# Nanobody mutations at a helical face of DsrE

The target was DsrE, a bacterial sulfur reduction protein, and the sequence used may represent only one domain of it.

Target sequence: MKIGIIRNPNEPETVWNAFRFGVTSLLMEHEVKVFLLGKGVESESIQDKKFNVQEQIGLFVEHKGQIFAC

Starting nanobody (VHH, 125 residues): QVQLVESGGGSVQAGGSLRLSCAASGYISSLKTVGWFRQAPGKEREGVAALWEEYDATYYADSVKGRFTVSLDNAKNTVYLQMNSLKPEDTALYYCAASDRVLLIRRLARLADYWGQGTQVTVSA

The two are predicted to dock like this:
Amino acid sequence: MKIGIIRNPNEPETVWNAFRFGVTSLLMEHEVKVFLLGKGVESESIQDKKFNVQEQIGLFVEHKGQIFAC
Amino acid sequence: QVQLVESGGGSVQAGGSLRLSCAASGYISSLKTVGWFRQAPGKEREGVAALWEEYDATYYADSVKGRFTVSLDNAKNTVYLQMNSLKPEDTALYYCAASDRVLLIRRLARLADYWGQGTQVTVSA
Repeated sequence: MKIGIIRNPNEPETVWNAFRFGVTSLLMEHEVKVFLLGKGVESESIQDKKFNVQEQIGLFVEHKGQIFAC
Repeated sequence: QVQLVESGGGSVQAGGSLRLSCAASGYISSLKTVGWFRQAPGKEREGVAALWEEYDATYYADSVKGRFTVSLDNAKNTVYLQMNSLKPEDTALYYCAASDRVLLIRRLARLADYWGQGTQVTVSA
């Protein structure tokens, strides 16, 4: 299975959920591609104590998830 | 550290059901990945099912999808593998394994921090 898109805005909870869904899909051995559009390209710089976006992106990449910035 | 002990194996006729248990003892702060593996005589060990509670996610090998269900009872520190509609091809030694890391089942096979000793499942035709 191939997934999915992150666009604007770079809101912490929304990005966190997107990458958690990506990690879940990778754990189930699906192929996952994430496309960052608009302000979504700032996703890797998000700092939020409640929604640890960087942790989820790290796990995503560790499990061979692909990230594309447009 | 954590010790894993499997139980619930046995002999059953094809079409029957068994429920395997993997009880964890010792200090468990958090197991991030728990998986079930099996090894039939003359074959390599294969991943059967995995569970990641934090992600509310499960994995099943294609050969067992729809027949096996993995679940967790936190109060008992026990992971279950419910095996329904058993086939002779399911005959194997079944192991549980776990890691403090979030791992794919294939990587858990290599990197698991904890393994059980295995419980035999035999399915007769």

The site was largely helical. One stretch of the target contributed R20, V23, T24, L27 and M28, followed by E29 in a loop, and another contributed E55, Q56, L59, E62 and H63. Both chains are numbered sequentially, so nanobody positions do not follow an antibody scheme.

Every structure and every effect on binding described here came from computation, not experiment. Each variant was built on the best design so far, the incumbent, and compared with it.

## I28V and K32R

The first variant changed I28 and K32, both in the nanobody's CDR1. Neither had assignable contacts, because the starting design could not be placed reliably on DsrE. The pair was predicted to be advantageous, and this variant became the incumbent.

R32 formed a salt bridge with target E55, while V28 made no persistent contact. Arginine's long reach and broad guanidinium group suit a carboxylate, but this comparison could not divide the credit between the mutations.

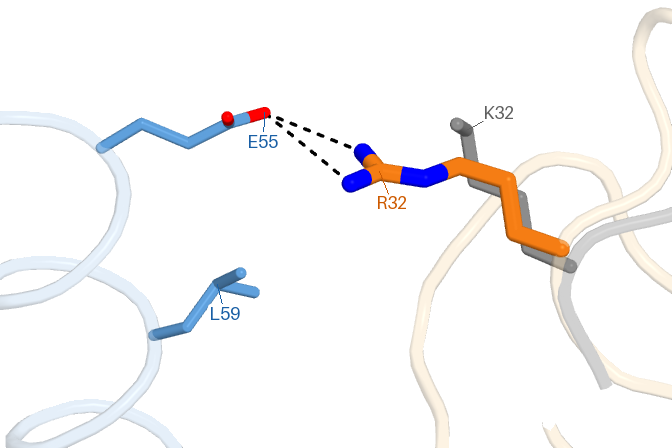
K32R beside target E55 and L59, with the old side chain in gray, the new one in orange and target residues in blue. Only one of the repeated predictions is pictured each time, with dashes for its possible hydrogen bonds; the discussion ignores those that don't recur across predictions.

## W52L

W52, in CDR2, rested against target L27 and was replaced by leucine. The variant ranked far worse and was dropped. It could no longer be docked with confidence. Leucine is still hydrophobic, so the size and flat shape of the indole probably mattered, whether for covering target L27 or for supporting the loop.

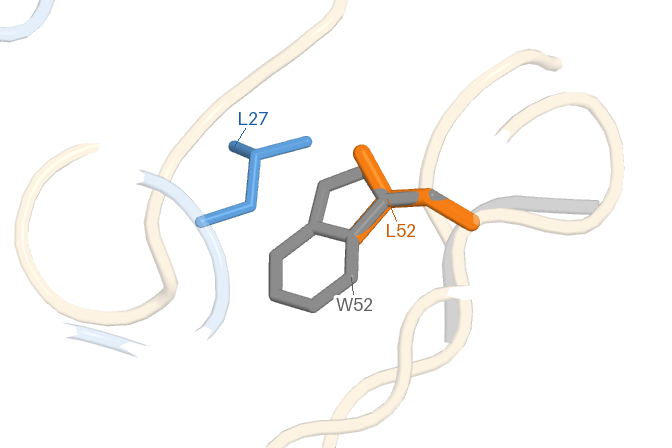
W52L with target L27.

## R32H and T58L

This variant altered R32, the partner of target E55, together with CDR2 residue T58, which only grazed target M28. The combination was predicted to be deleterious and was not kept.

No reliable binding geometry emerged. Histidine is shorter than arginine and mostly neutral, making it a poor salt-bridge substitute, although the bulkier leucine at 58 may also have contributed.

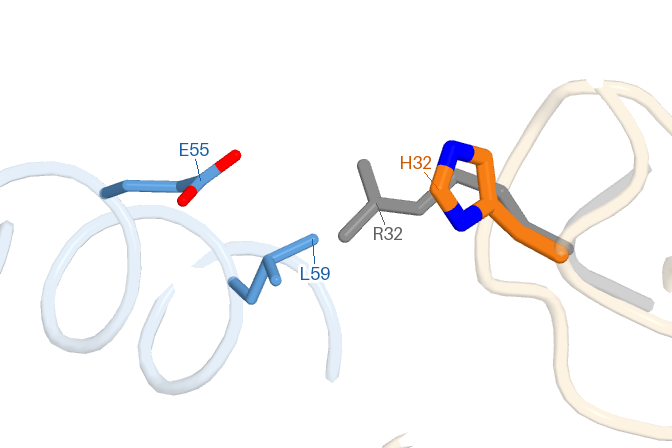
R32H with target E55 and L59.

## D100K

D100K reversed the charge of a CDR3 residue that had no lasting contact with DsrE. It was predicted to be neutral, and the incumbent stayed. The lysine found no partner either, which probably explains why so drastic a chemical change mattered so little.

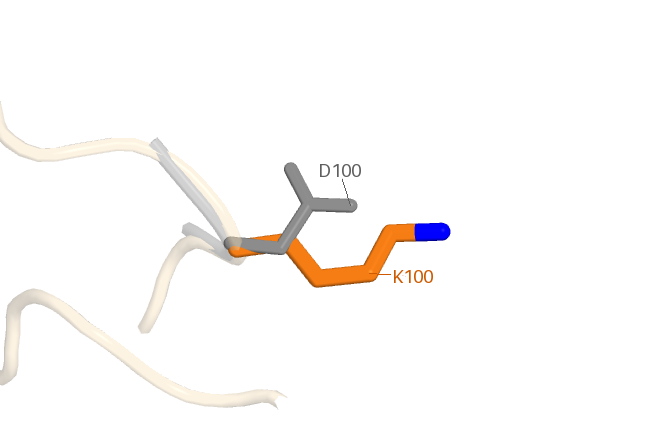
D100K, with no target residue near enough to be drawn.

## Y55H and V102M

In CDR2, Y55 lay against target R20, V23, L27 and Q56 and hydrogen-bonded to Q56. In CDR3, V102 contacted target L27 and L59 and made a backbone hydrogen bond to H63. Changing them to histidine and methionine was predicted to be severely damaging, and neither mutation was retained.

The variant's position on the target became uncertain. Histidine offers less surface than tyrosine, and methionine may not fit where a compact valine sat; either could have been responsible.

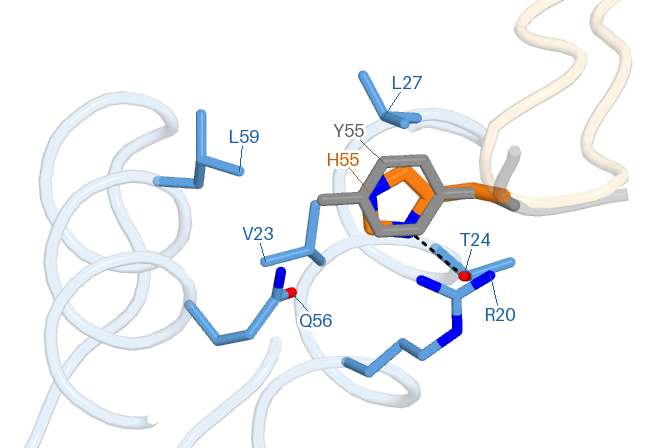
Y55H among target R20, V23, T24, L27, Q56 and L59.

## I105L

I105, in CDR3, just brushed target E29. Exchanging it for leucine was predicted to be strongly beneficial, and the variant took over as incumbent.

L105 itself had no consistent target contact. Elsewhere, nanobody Y59 settled against target M28 and V102 against target H63, while Y55 lost target L27 and L104 lost target H63. These exchanges do not readily explain so large a gain. Removing isoleucine's beta branch may have let CDR3 adopt a more suitable conformation.

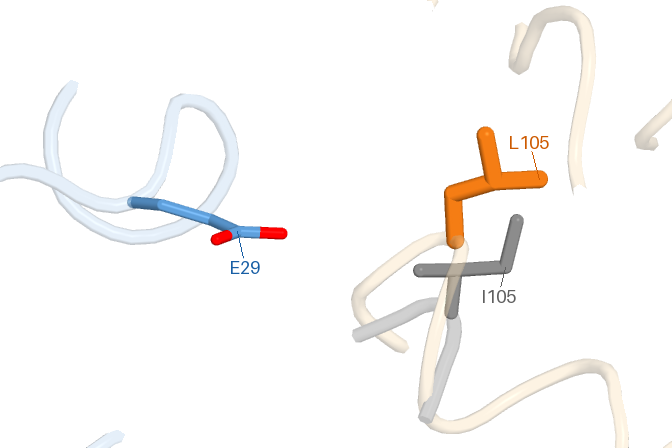
I105L near target E29.

## Y55D

Nanobody Y55 now touched target R20, V23 and Q56, keeping its hydrogen bond to Q56. With aspartate in its place, the design ranked far worse and was discarded.

The model gave no dependable complex. An acid might seem a natural partner for target R20, but aspartate is short and costly to bury, and it probably could not replace the ring's coverage of this partly nonpolar surface.

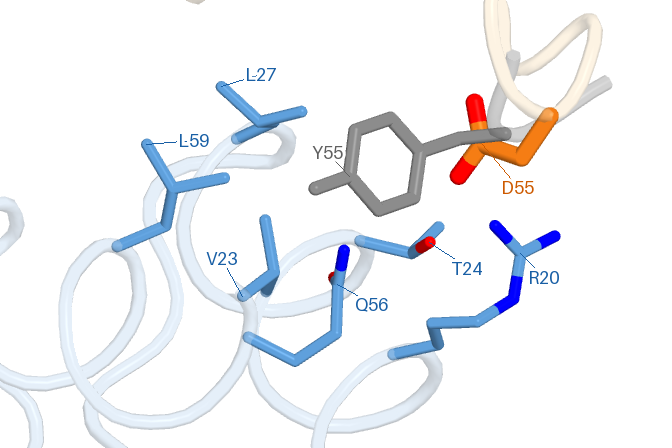
Y55D laid onto the earlier design's pose, with target R20, V23, T24, L27, Q56 and L59.

## Y59A

Y59A removed the CDR2 ring that leaned on target M28. The mutation was predicted to be damaging, so the tyrosine stayed.

The alanine made only glancing contact with target L27 and E29, and nanobody R106 lost its salt bridge to E29. Y55 regained target L27 and L104 regained target H63, without making up the difference. The ring likely both covered the methionine and helped hold this edge of the interface in register.

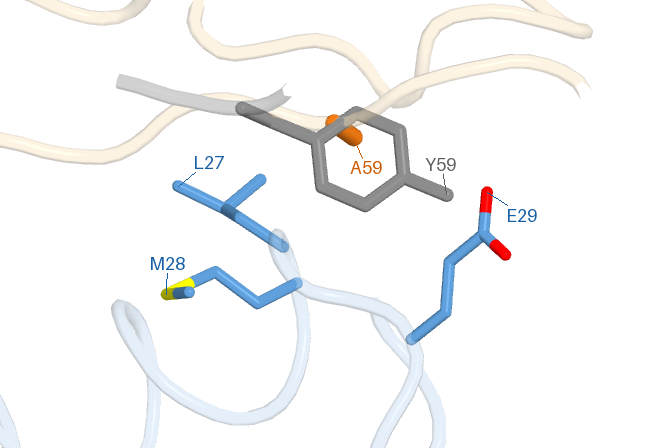
Y59A with target L27, M28 and E29.

## R32K and T58V

Here R32, salt-bridged to target E55, returned to lysine, and T58, at the fringe of target M28, became valine. Together they were predicted to be tolerated, ranking about level with the incumbent, which was retained.

K32 held no stable contact, V58 still only skimmed target M28, and nanobody E54 came close to the like-charged target E55. The contacts do not explain why these changes carried no net cost.

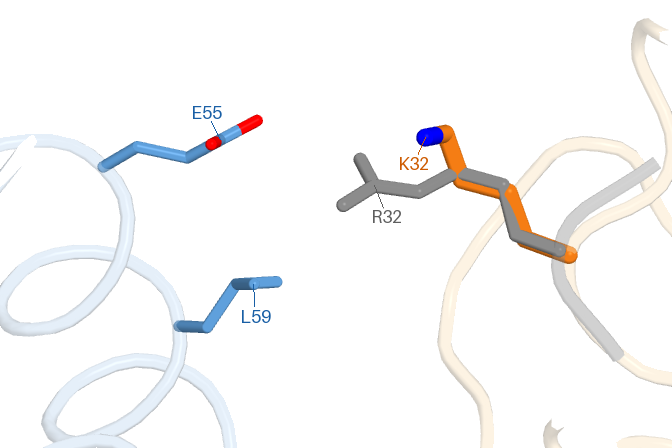
R32K with target E55 and L59.

## R101Y

R101, in CDR3, formed a salt bridge with target E62. Its tyrosine replacement ranked worse and was rejected. Y101 did not engage DsrE in any sustained way, suggesting that the position was useful for its positive charge and reach, and that bulk alone was no substitute.

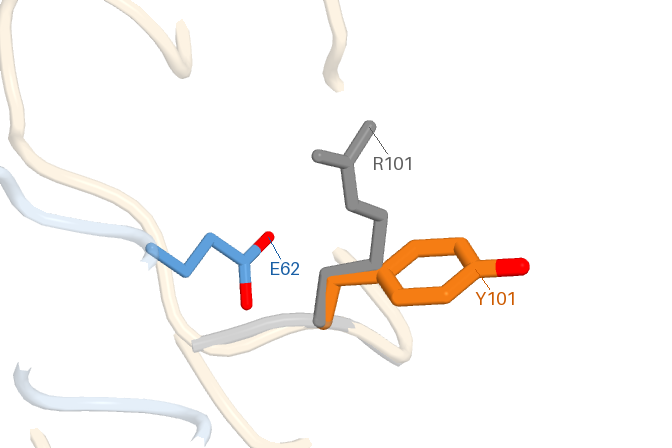
R101Y with target E62.

## R32K

R32K was next made alone, again changing the residue paired with target E55. It was predicted to be deleterious, and arginine remained.

As before, the lysine failed to maintain a target contact. Positive charge alone was apparently insufficient, with the bridge depending on arginine's geometry. The result supported a contribution from K32R to the first gain, and hinted that T58V had offset the loss in the paired variant.

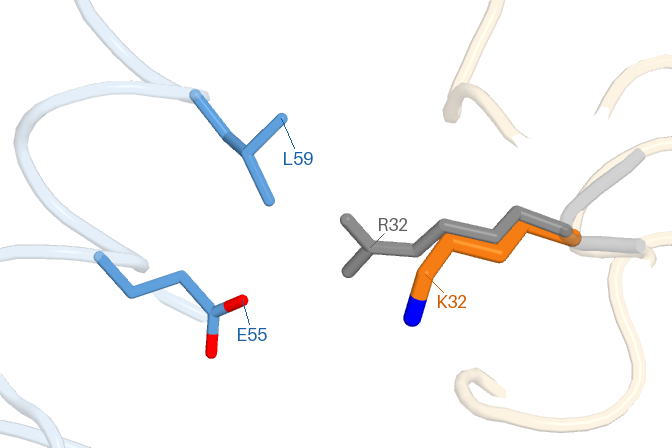
R32K as a single mutation, with target E55 and L59.

## E54L

E54, in CDR2, hydrogen-bonded to target R20 through its backbone. Leucine at this position was predicted to be damaging and was not carried forward.

The backbone bond survived, but the salt bridge between nanobody R32 and target E55 disappeared. The effect therefore looked indirect: the glutamate may have helped position R32 or the surrounding loops.

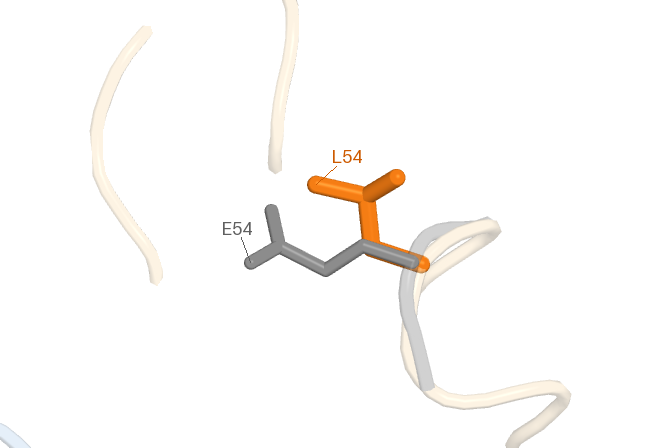
E54L, with no target residue close enough to be shown.

## W52T and E54D

This variant shortened both W52, which contacted target L27, and E54, whose backbone bonded to target R20. It ranked far below the incumbent and was set aside.

The nanobody lacked a credible placement. Loss of the indole would be consistent with W52L, but a contribution from the shorter acid at 54 could not be excluded.

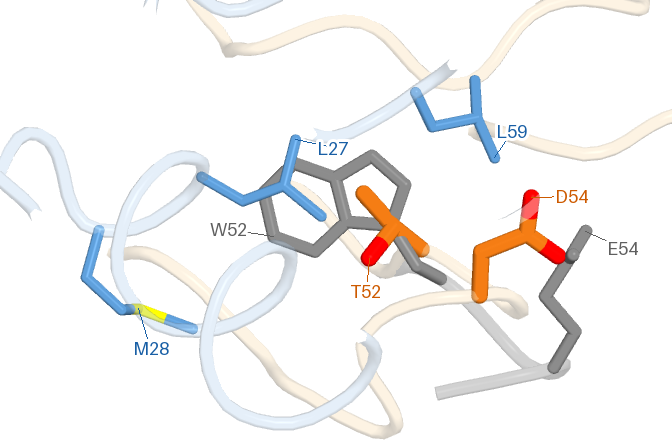
W52T and E54D laid onto the earlier design's pose, with target L27, M28 and L59.

## R106Y

R106, in CDR3, was salt-bridged to E29 in the target's loop. Mutation to tyrosine was predicted to be highly deleterious, leaving the incumbent in place.

Y106 had no regular partner. Nanobody Y59 gained a hydrogen bond to target E29, Y55 recovered target L27, and L104 displaced V102 as a packing partner of target H63. That neutral hydrogen bond apparently could not compensate for the lost charge pair.

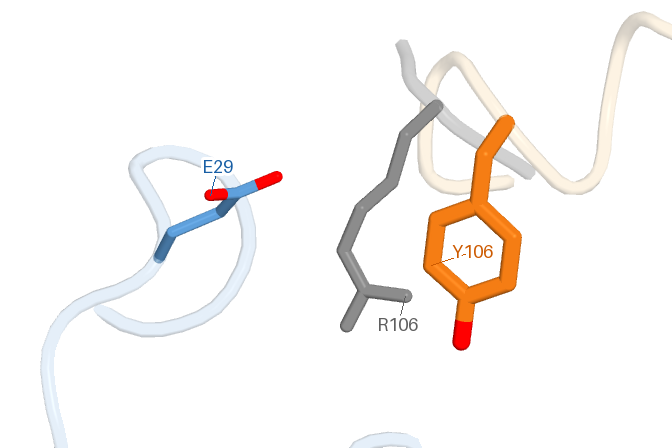
R106Y with target E29.

## Y55R

Y55R put arginine in place of the nanobody ring that contacted target R20, V23 and Q56. The variant ranked worse and was not adopted.

Unlike aspartate, arginine preserved a defined complex. It lay against target V23 and hydrogen-bonded to Q56 and the backbone of R20, but also brought its positive charge near that of R20. Nanobody Y59 gained a hydrogen bond to target E29, and L104 took over from V102 against target H63. The long side chain probably mimicked part of tyrosine's role, at the price of repulsion and the missing ring.

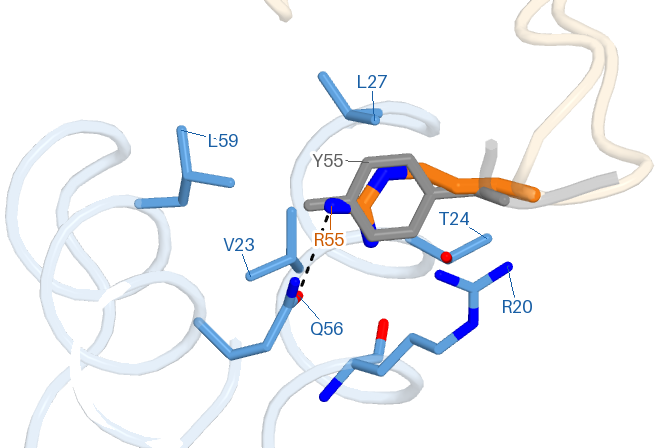
Y55R among target R20, V23, T24, L27, Q56 and L59.

## L104N

L104, in CDR3, sat against target L27 and was changed to the polar asparagine. The mutation was predicted to be advantageous, and the variant became the incumbent.

N104 still contacted target L27. Nanobody R107 gained a salt bridge to target E62 and a hydrogen bond to H63, and Y55 returned to target L27, while V102 lost its packing against target H63. The benefit plausibly came from a CDR3 adjustment that recruited R107, more than from asparagine's own contact.

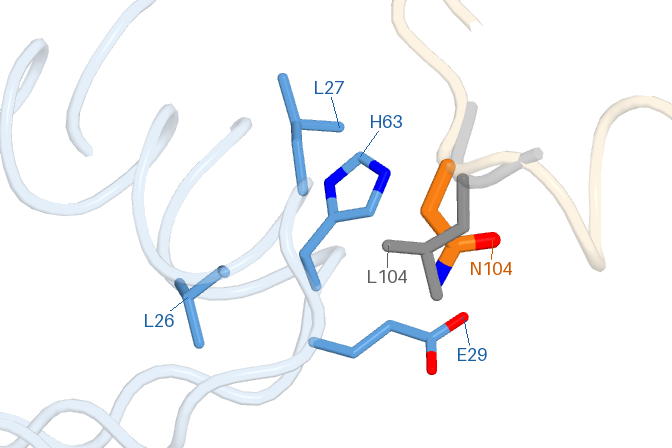
L104N with target L26, L27, E29 and H63.

## The resulting design

The best design overall carried I28V, K32R, L104N and I105L. It ranked far better than the start, although its predicted interface was only moderately confident.

Final sequence: QVQLVESGGGSVQAGGSLRLSCAASGYVSSLRTVGWFRQAPGKEREGVAALWEEYDATYYADSVKGRFTVSLDNAKNTVYLQMNSLKPEDTALYYCAASDRVLNLRRLARLADYWGQGTQVTVSA

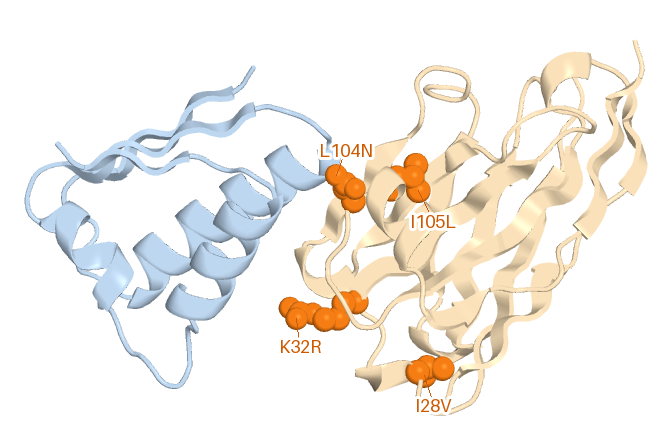
The whole final complex, with the target in pale blue, the nanobody in pale orange and side chains that differ from the start as orange spheres.

## What DsrE wants from a binder

The predictions favored aromatic coverage of the nonpolar patch around target L27. Nanobody W52 met L27, Y55 spanned R20, V23, L27 and Q56, and Y59 covered M28 and reached E29. V102 added contact with target L27 and L59 and a backbone bond to H63, though it was never changed alone.

Around that patch, the models favored arginines facing the target's glutamates: R32 with E55, R106 with E29, and R101 and R107 with E62. The role of R107 was inferred from its contacts only. Glutamate at nanobody position 54, asparagine at 104 and leucine at 105 were also preferred, probably for indirect effects on the loops, while position 100 accepted either charge.

The predictions argued against shrinking the CDR2 aromatics, putting aspartate or arginine at nanobody position 55, replacing R101 or R106 with tyrosine, and treating lysine as equivalent to arginine at 32.